Mutations in a Minibinder Against a HicB-like Antitoxin

The target is the HicB-like antitoxin of toxin-antitoxin system domain-containing protein from Paenibacillus, which may be one domain of the full protein.

Target sequence: MKNELEMLVMFEEDRAEQNVTAYIPYLKLGAHGDTIEEARINAMDLVEIEIENGCLKDVGIQDDARIEILHINSVQLAVMFENEMESVEVTAYIPALRLGVRGNTTEEARALAIELVRIELTKQKAELTEGKVVFDKLRVLTPQ

Starting binder, 74 residues: MRKYRREALAFLIKIGRKNDLKASELADLVLAEIAEEIGGDDELSPEEKERIIEELKEEILSVAERYEKRRKRR

Predicted structure:
């Protein structure tokens, strides 16, 4: 019997270079493509290869990346929290700004991210980073 | 080393999809690209650069071989 594993993926479009990056927090790996679909296919290939190499645990291991929506003034921004591998630190990445902060807890990282957003919105007054960000799930089959 | 591994594997899949290469050819191209990036990293000592490149070499080849097998199964 084969199992299905589901992983968070973040797609970021870079209009200047006309490419898309697919980032998979659980593996801390990424793939590229010219479109979201191509990046997804490449990410799927990479994930499946990593599974065949025995780099993943079985079904049921929870991805520790977390998505929250920050509400600051009249703006809503996504933030992705990610645990660091070799420390207790948490990284908060804000795709709309292409900036991140690091804290010792999720609460600290969130507070720093909120402060960063407030500063950046005041300075720029212009639109946030161009380009599309999409959070989605990759579904891959694993050997039993 | 984590950022270099991530970039190498992303490059491997991208190139492998667009080109019909043997695993050894694919691995050589990927390694050459990432070794150039590692060589330009002023925050690494020469000993660290050599260690990182050597550690990545085996993994890049392993991934390239599995990628080739996946293409053949189709």
């Amino acid at each position: 019997m084969k199992n299905e594993l589901e992983m968070l993926v973040m797609f970021e479009e870079d209009r200047a270079e006309q490419n898309v990056t697919a980032y998979i927090p659980y593996l801390k790996l990424g793939a590229h493509g010219d479109t979201i679909e191509e990046a997804r296919i490449n990410a799927m290939d990479l994930v499946e290869i990593e599974i065949e190499n025995g780099c993943l645990k079985d079904v049921g291991i929870q991805d520790d990346a977390r998505i929250e929506i920050l509400h600051i003034n009249s703006v809503q921004l996504a933030v992705m929290f990610e645990n660091e591998m070799e420390s207790v630190e948490v990284t908060a990445y804000i795709p709309a700004l292409r900036l991140g902060v690091r804290g010792n807890t999720t609460e600290e990282a969130r507070a720093l991210a909120i402060e960063l957003v407030r500063i950046e919105l005041t300075k720029q007054k212009a639109e946030l980073t161009e380009g599309k960000v999409v959070f989605d799930k990759l579904r891959v089959l694993t050997p039993q | 080393m984590r950022k270099y591994r991530r970039e190498a594997l992303a490059f491997l899949i991208k190139i492998g999809r667009k080109n019909d290469l043997k695993a050894s050819e694919l691995a050589d191209l990927v390694l050459a690209e990432i070794a150039e990036e590692i060589g330009g990293d002023d925050e690494l000592s020469p000993e660290e650069k050599e260690r990182i490149i050597e550690e990545l070499k085996e993994e890049i080849l392993s991934v390239a071989e599995r990628y080739e097998k996946r293409r053949k199964r189709r």

Every effect reported here rests on how a structure prediction model judges the interface, so structures and outcomes alike are computed, not measured.

Q: The first variant carries E59Q, in the binder's helix 3. The starting design has no confident predicted pose, so no contact can be assigned to Glu59. The mutation removes a negative charge but keeps a polar side chain of similar size. How does it fare against the starting design?

A: It ranks worse, and the starting design remains the best so far. Gln59 has no confident pose either, so the structure offers no contact to explain the result.

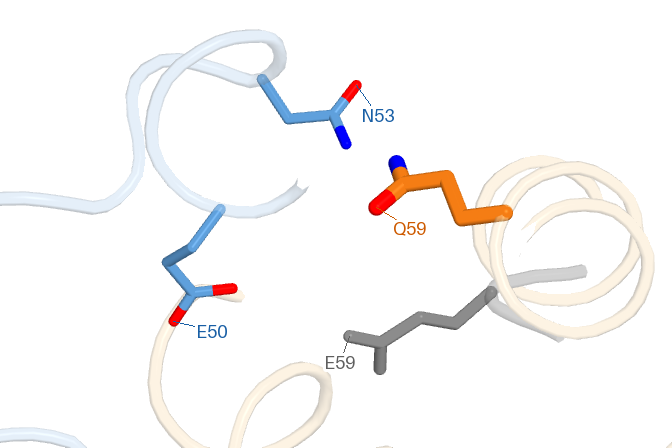
Close-up of E59Q, with the old side chain in gray, the new one in orange and the target's Glu50 and Asn53 in blue. The close-ups each come from a single predicted structure, whose polar contacts are dashed; the description keeps to bonds found in a majority of the models.

Q: The next variant returns to the starting design and makes V63L, also in helix 3. Val63 has no assignable contact. Both side chains are nonpolar, and leucine is the larger. Does the added bulk help?

A: The mutation is computed to be unfavorable, and the best design so far is unchanged. Leu63 cannot be placed with confidence, so whether its size is the problem stays open.

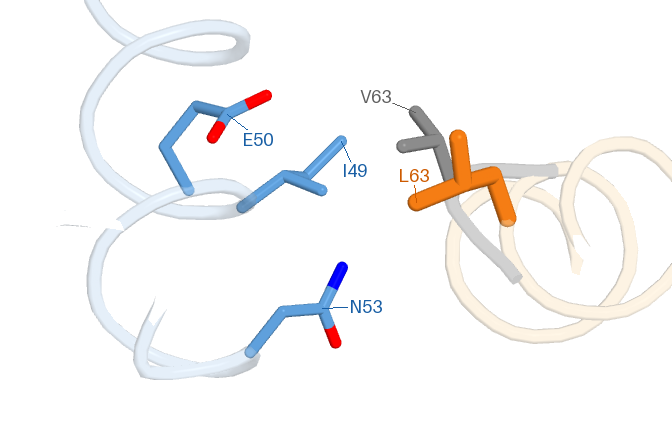
Close-up of V63L, with the target's Ile49, Glu50 and Asn53 drawn.

Q: Now the change moves to helix 1 of the starting design: A10V. Ala10 has one of the smallest side chains, and it too lacks a confident contact. What happens when it grows into a branched, nonpolar valine?

A: This variant ranks worse, and the starting design is kept. Val10 gains no confident contact. A lack of room for the larger side chain is possible, but the prediction does not show it.

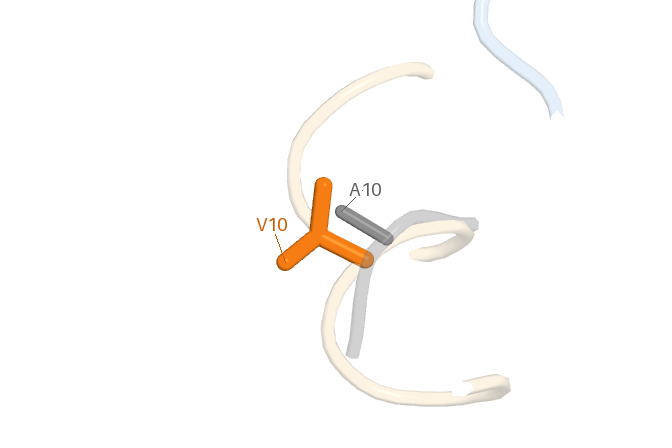
Close-up of A10V, with the old binder laid onto the new pose; no target residue is close enough to be drawn.

Q: Binder position 59 comes up again, this time as E59K on the starting design. Where glutamine only removes the negative charge, lysine reverses it. Glu59 still has no contact that can be assigned. Is the reversal any better than the neutral version?

A: It is also computed to be unfavorable, so the best design so far stands. Two different replacements for Glu59 now rank below it, yet without a confident pose for Lys59 the reason cannot be read from contacts.

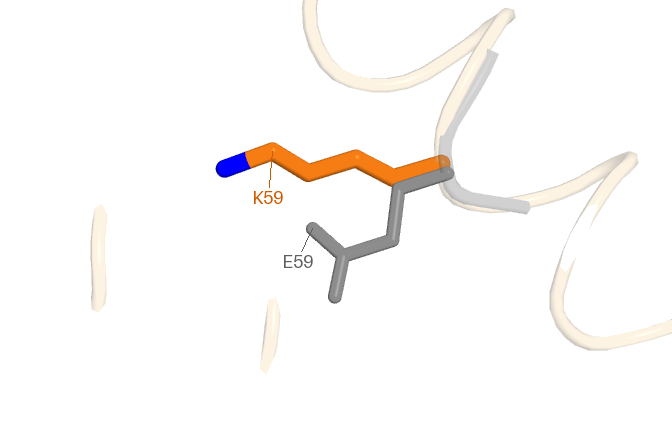
Close-up of E59K, with the old binder laid onto the new pose; no target residue is close enough to be drawn.

Q: L9M swaps one nonpolar side chain for another in helix 1 of the starting design. Methionine is similar in size to leucine but more flexible. Leu9 has no confident contact to compare. Does the exchange matter?

A: Hardly: the variant ranks level with the starting design, which is retained. Met9 has no confident pose. The similar size and polarity of the two residues may be why little changes.

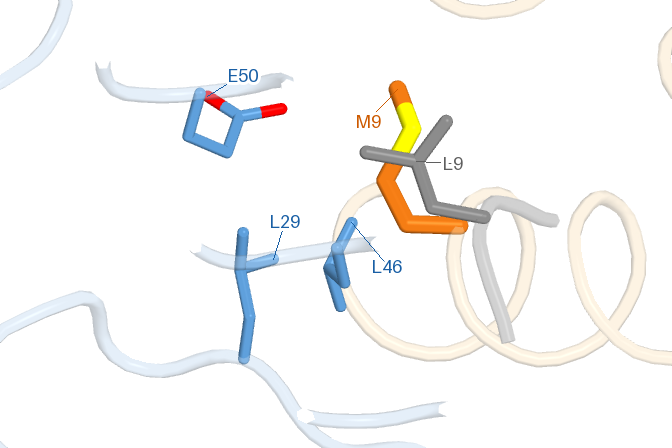
Close-up of L9M, with the target's Leu29, Leu46 and Glu50 drawn.

Q: Two mutations arrive together on the starting design: R17K in helix 1 and Y67F in helix 3. The first keeps a positive charge on a different side chain; the second removes a hydroxyl from an aromatic ring. Neither Arg17 nor Tyr67 has a confident contact. What does the pair do?

A: The pair is computed to be favorable by a large margin, and both mutations are carried forward in a new best design. Lys17 now hydrogen-bonds to and packs against the target's Asn42 and forms a salt bridge with its Asp45, while Phe67 packs against the target's Ile49. Opposite charges and a nonpolar contact plausibly suit these two places, but the pair does not show how much each mutation contributes.

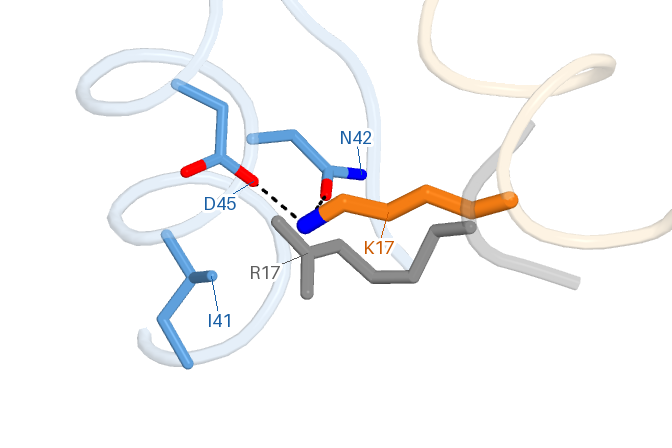
Close-up of R17K, with the target's Ile41, Asn42 and Asp45 drawn.

Q: With contacts now visible, R6K is made on the best design so far. Arg6, in helix 1, packs against Tyr23, Leu29 and Gly30 in the target's strands. Lysine keeps the positive charge. Is that enough?

A: No, this variant ranks worse, and Arg6 stays. Lys6 packs against the same three target residues, and the binder's Arg74 even gains a salt bridge with the target's Asp45. The listed contacts therefore do not account for the drop.

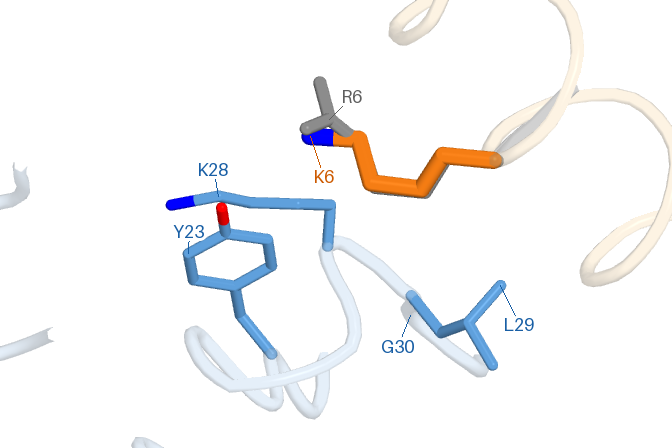
Close-up of R6K, with the target's Tyr23, Lys28, Leu29 and Gly30 drawn.

Q: Another double variant of the best design so far combines L9Y in helix 1 with S62H in helix 3. Leu9 packs against Leu46 in a target helix, and Ser62 hydrogen-bonds to the target's Asn53. Both replacements are bulkier and bring rings. Can the interface take them?

A: The variant ranks far worse, and neither mutation is kept. The pose is no longer confident, so no contact can be assigned to Tyr9 or His62. Added bulk may be the trouble, but the double change cannot say at which position.

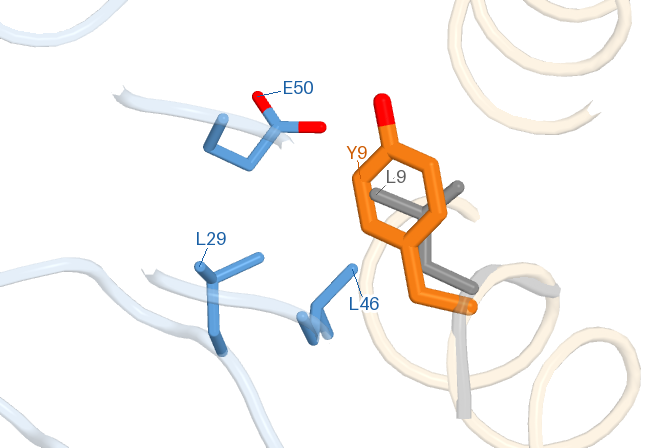
Close-up of L9Y, with the variant laid onto the earlier design's pose and the target's Leu29, Leu46 and Glu50 drawn.

Q: Binder position 6 is tried again on the best design so far, now as R6V. Arg6 packs against the target's Tyr23, Leu29 and Gly30. Valine is shorter, uncharged and nonpolar. Does giving up the long, charged side chain cost anything?

A: R6V is computed to be favorable, and it joins R17K and Y67F in the new best design. Val6 packs only against Tyr23. Elsewhere, the binder's Arg2 gains a salt bridge with the target's Glu82, and Arg5 a hydrogen bond to the backbone of Lys28, while Arg66 loses one to the backbone of Glu52. A small nonpolar side chain probably suits the aromatic Tyr23 better than a charged one does.

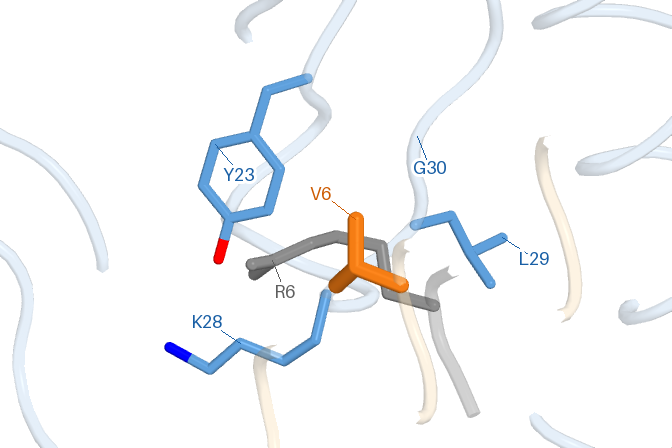
Close-up of R6V, with the target's Tyr23, Lys28, Leu29 and Gly30 drawn.

Q: R70L changes helix 3 of the best design so far. Arg70 forms salt bridges with the target's Glu48 and Glu52 and packs against Ile49 between them. Leucine could offer nonpolar contact but no charge. Which matters more here?

A: The variant ranks far worse, and Arg70 is retained. Leu70 has no confident pose. The likely reason is the loss of a positive charge facing two target glutamates.

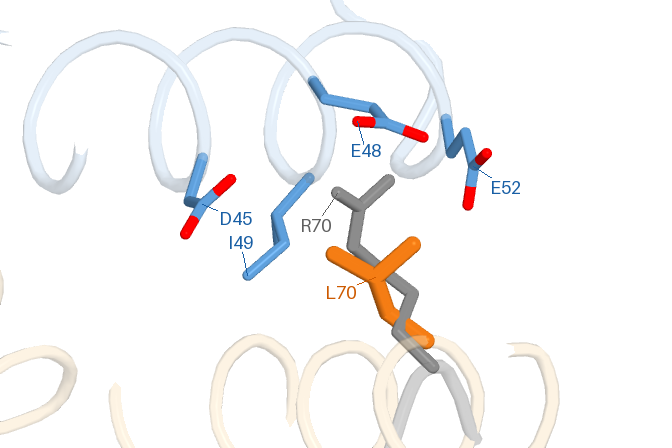
Close-up of R70L, with the target's Asp45, Glu48, Ile49 and Glu52 drawn.

Q: In helix 1 of the best design so far, Lys14 makes no steady contact with the target. The mutation K14Y replaces its charge with an aromatic ring bearing a hydroxyl. What might tyrosine find?

A: K14Y ranks better and is carried forward, alongside R6V, R17K and Y67F. Tyr14 packs against the target's His32, Gly33 and Asp34 and hydrogen-bonds to Asp34. Nearby, the binder's Lys18 gains salt bridges with the target's Asp34 and Glu38. A side chain that is both aromatic and able to hydrogen-bond seems to fit this mixed surface.

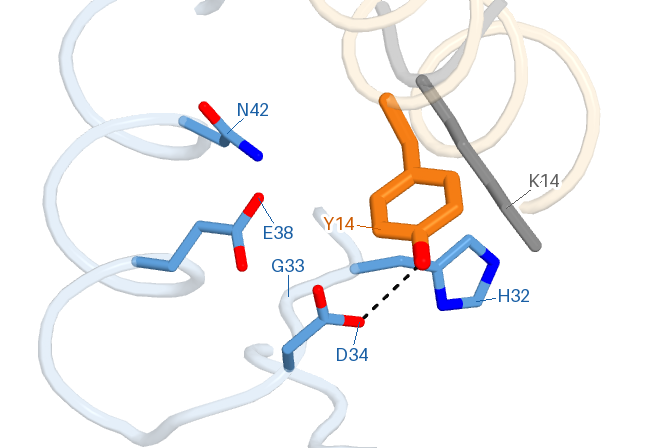
Close-up of K14Y, with the target's His32, Gly33, Asp34, Glu38 and Asn42 drawn.

Q: Lys18 is the next residue to change, through K18I on the best design so far. In helix 1, it forms salt bridges with Asp34, in a target loop, and Glu38, in a target helix. Isoleucine is nonpolar. Can it stand in?

A: K18I is computed to be strongly unfavorable, so Lys18 remains. Ile18 makes no steady target contact, and the binder's Tyr14 no longer packs against His32, Gly33 or Asp34. Arg70 does gain a salt bridge with the target's Asp45. An uncharged side chain cannot pair with the two target acids, which probably explains the fall.

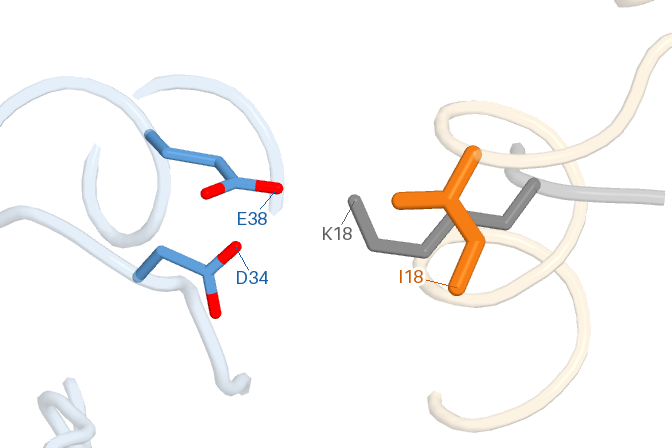
Close-up of K18I, with the target's Asp34 and Glu38 drawn.

Q: L9F puts an aromatic ring at binder position 9 in the best design so far. Leu9 packs against the target's Leu46. Phenylalanine is nonpolar too, but larger. Is it an acceptable substitute?

A: It ranks worse, and leucine is kept. Phe9 still packs against Leu46, but the binder's Arg5 loses its hydrogen bond to the backbone of the target's Lys28. The close approach of two like charges, the binder's Glu59 and the target's Glu50, also disappears. The ring's extra bulk may disturb its surroundings.

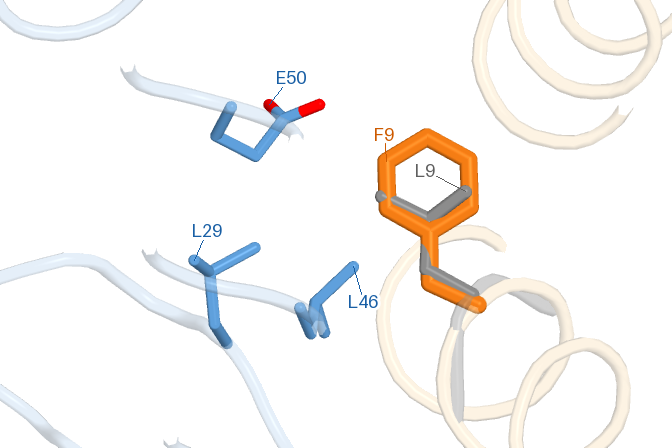
Close-up of L9F, with the target's Leu29, Leu46 and Glu50 drawn.

Q: K17I tests binder position 17 alone, on the best design so far. Lys17 hydrogen-bonds to and packs against the target's Asn42 and forms a salt bridge with Asp45. Isoleucine can only pack. How much does that leave?

A: The variant ranks far worse, so Lys17 stays. Ile17 still packs against Asn42 but has neither the hydrogen bond nor the salt bridge. The binder's Arg70 picks up a salt bridge with Asp45, while Tyr14 stops packing against Asp34. The missing positive charge at position 17 is the likeliest cause.

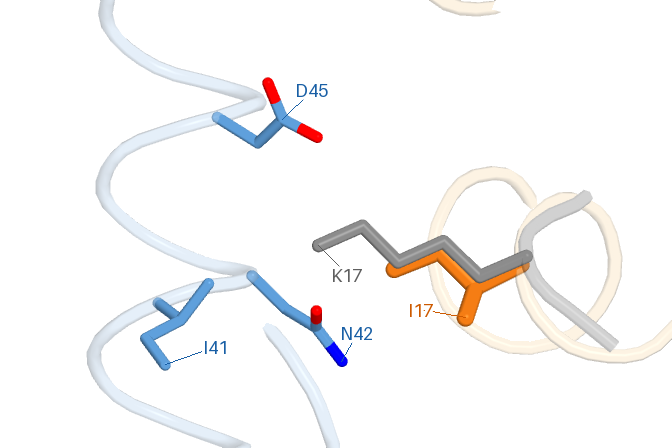
Close-up of K17I, with the target's Ile41, Asn42 and Asp45 drawn.

Q: Two conservative mutations are combined on the best design so far, both in helix 1: L9I and K18R. Leu9 packs against the target's Leu46, and Lys18 forms salt bridges with its Asp34 and Glu38. Polarity and charge are both preserved. Does the pair pass unnoticed?

A: The pair is computed to be strongly unfavorable, and neither mutation is carried forward. Ile9 packs against Leu46 and also Leu29, and Arg18 keeps both salt bridges. Elsewhere, Arg5 loses a salt bridge with the target's Glu50, and Ile13 stops packing against Leu46, though Arg5, Val6 and Arg70 gain packing contacts. These mixed shifts do not settle the cause or separate the two mutations.

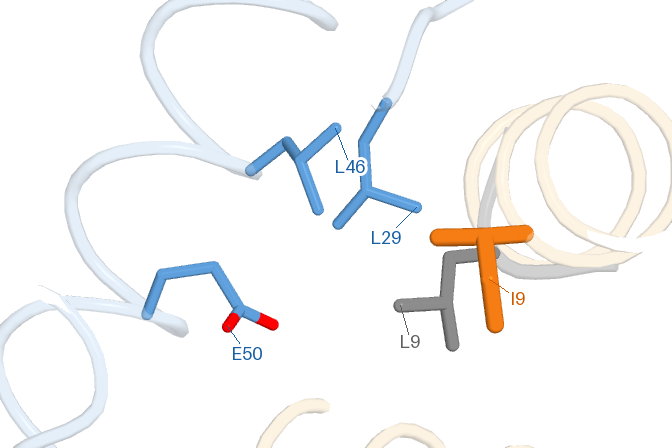
Close-up of L9I, with the target's Leu29, Leu46 and Glu50 drawn.

Q: I13T is made on the best design so far. Ile13, in helix 1, packs against Asn42 and Leu46 in a target helix. Threonine is smaller and carries a hydroxyl. Does a more polar side chain work here?

A: This variant ranks far worse, and isoleucine remains. Thr13 packs against Leu46 but not Asn42, and the binder's Tyr14 no longer packs against Asp34, although Arg70 gains a salt bridge with Asp45. Lower nonpolar character beside Leu46 is a likely reason.

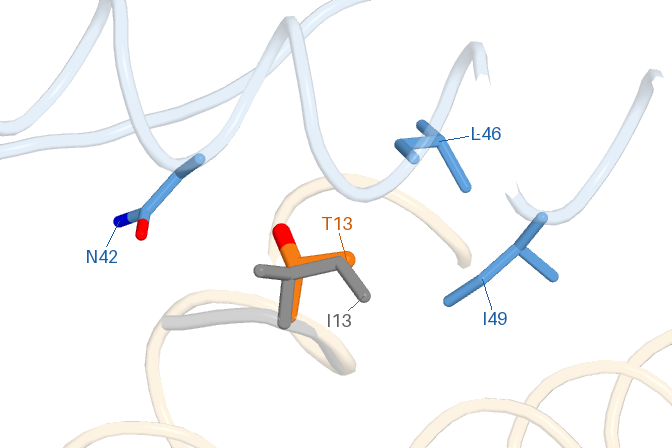
Close-up of I13T, with the target's Asn42, Leu46 and Ile49 drawn.

Q: The same binder position now receives I13V, again on the best design so far. Ile13 packs against the target's Asn42 and Leu46. Valine is slightly smaller but fully nonpolar. Where does it land?

A: It ranks about the same, and the best design so far is left as it is. Val13 keeps both contacts, while Ala10 and Arg70 of the binder gain packing against the target's Gly30 and Glu48. Retained nonpolar character probably explains why this change is tolerated.

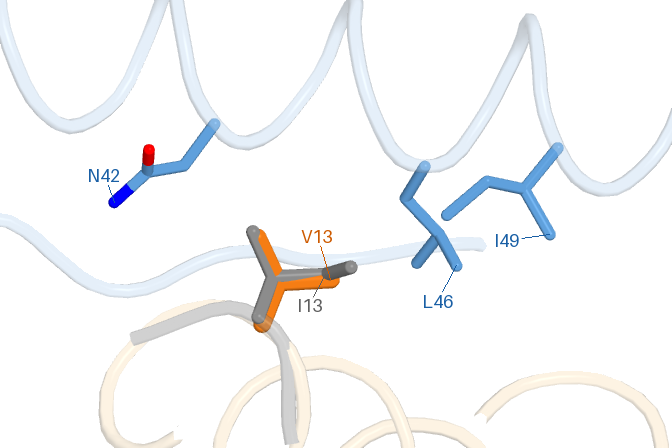
Close-up of I13V, with the target's Asn42, Leu46 and Ile49 drawn.

Q: Y14H replaces one ring with another in the best design so far. Tyr14 packs against the target's His32, Gly33 and Asp34 and hydrogen-bonds to Asp34. Histidine is smaller and more polar. Can it hold the same place?

A: Y14H ranks worse, and tyrosine stays. His14 makes only marginal contact with His32, and the binder's Lys18 loses its salt bridge with Asp34, while Arg66 gains a hydrogen bond to the backbone of Glu52. The smaller ring probably covers too little of this surface.

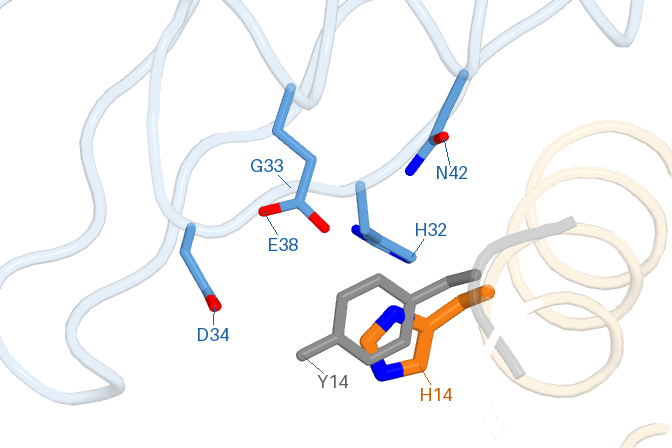
Close-up of Y14H, with the target's His32, Gly33, Asp34, Glu38 and Asn42 drawn.

The overall best design carries four mutations: R6V, K14Y, R17K and Y67F. It ranks far better than the starting design, and its modelled interface is confident.

Final binder sequence: MRKYRVEALAFLIYIGKKNDLKASELADLVLAEIAEEIGGDDELSPEEKERIIEELKEEILSVAERFEKRRKRR

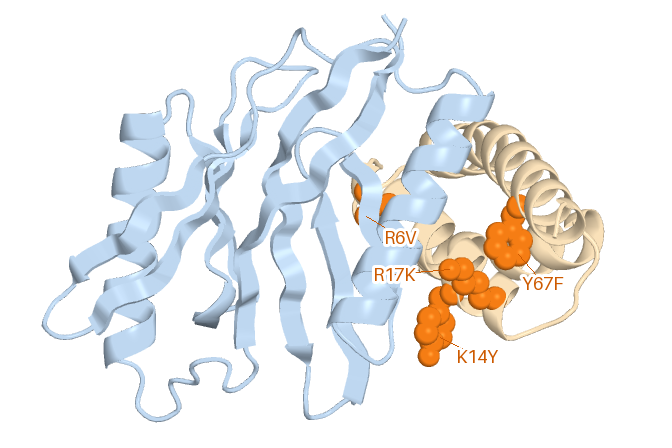
The whole final complex, with the target in pale blue, the binder in pale orange and the side chains that differ from the start as orange spheres.

What does this target want from a binder? The predictions favor positive charges facing its acidic helices. Lys17 meets Asp45, Lys18 meets Asp34 and Glu38, and Arg70 meets Glu48 and Glu52; a nonpolar replacement at any of these binder positions ranks far worse. Arg66 and Arg73 also pair with Glu52, but neither is tested.

Between the charges, nonpolar side chains are favored. Position 13 accepts isoleucine or valine beside Leu46, but not threonine. At position 9, leucine is the safest choice: phenylalanine ranks worse, methionine is level only in the starting design, and tyrosine and isoleucine are tried only alongside other mutations. Phe67 packs against Ile49, though its own contribution is never separated from that of R17K.

Near the strands, position 6 favors small, nonpolar valine beside Tyr23 over arginine or lysine. Position 14 favors tyrosine, which reaches His32, Gly33 and Asp34, over lysine or histidine.

The predictions advise against removing the positive charges that face acids, placing polar threonine beside Leu46, or assuming that a conservative swap is harmless. They also favor leaving Ala10, Glu59 and Val63 alone, with less certainty about why, since their replacements are tried only before a confident pose exists.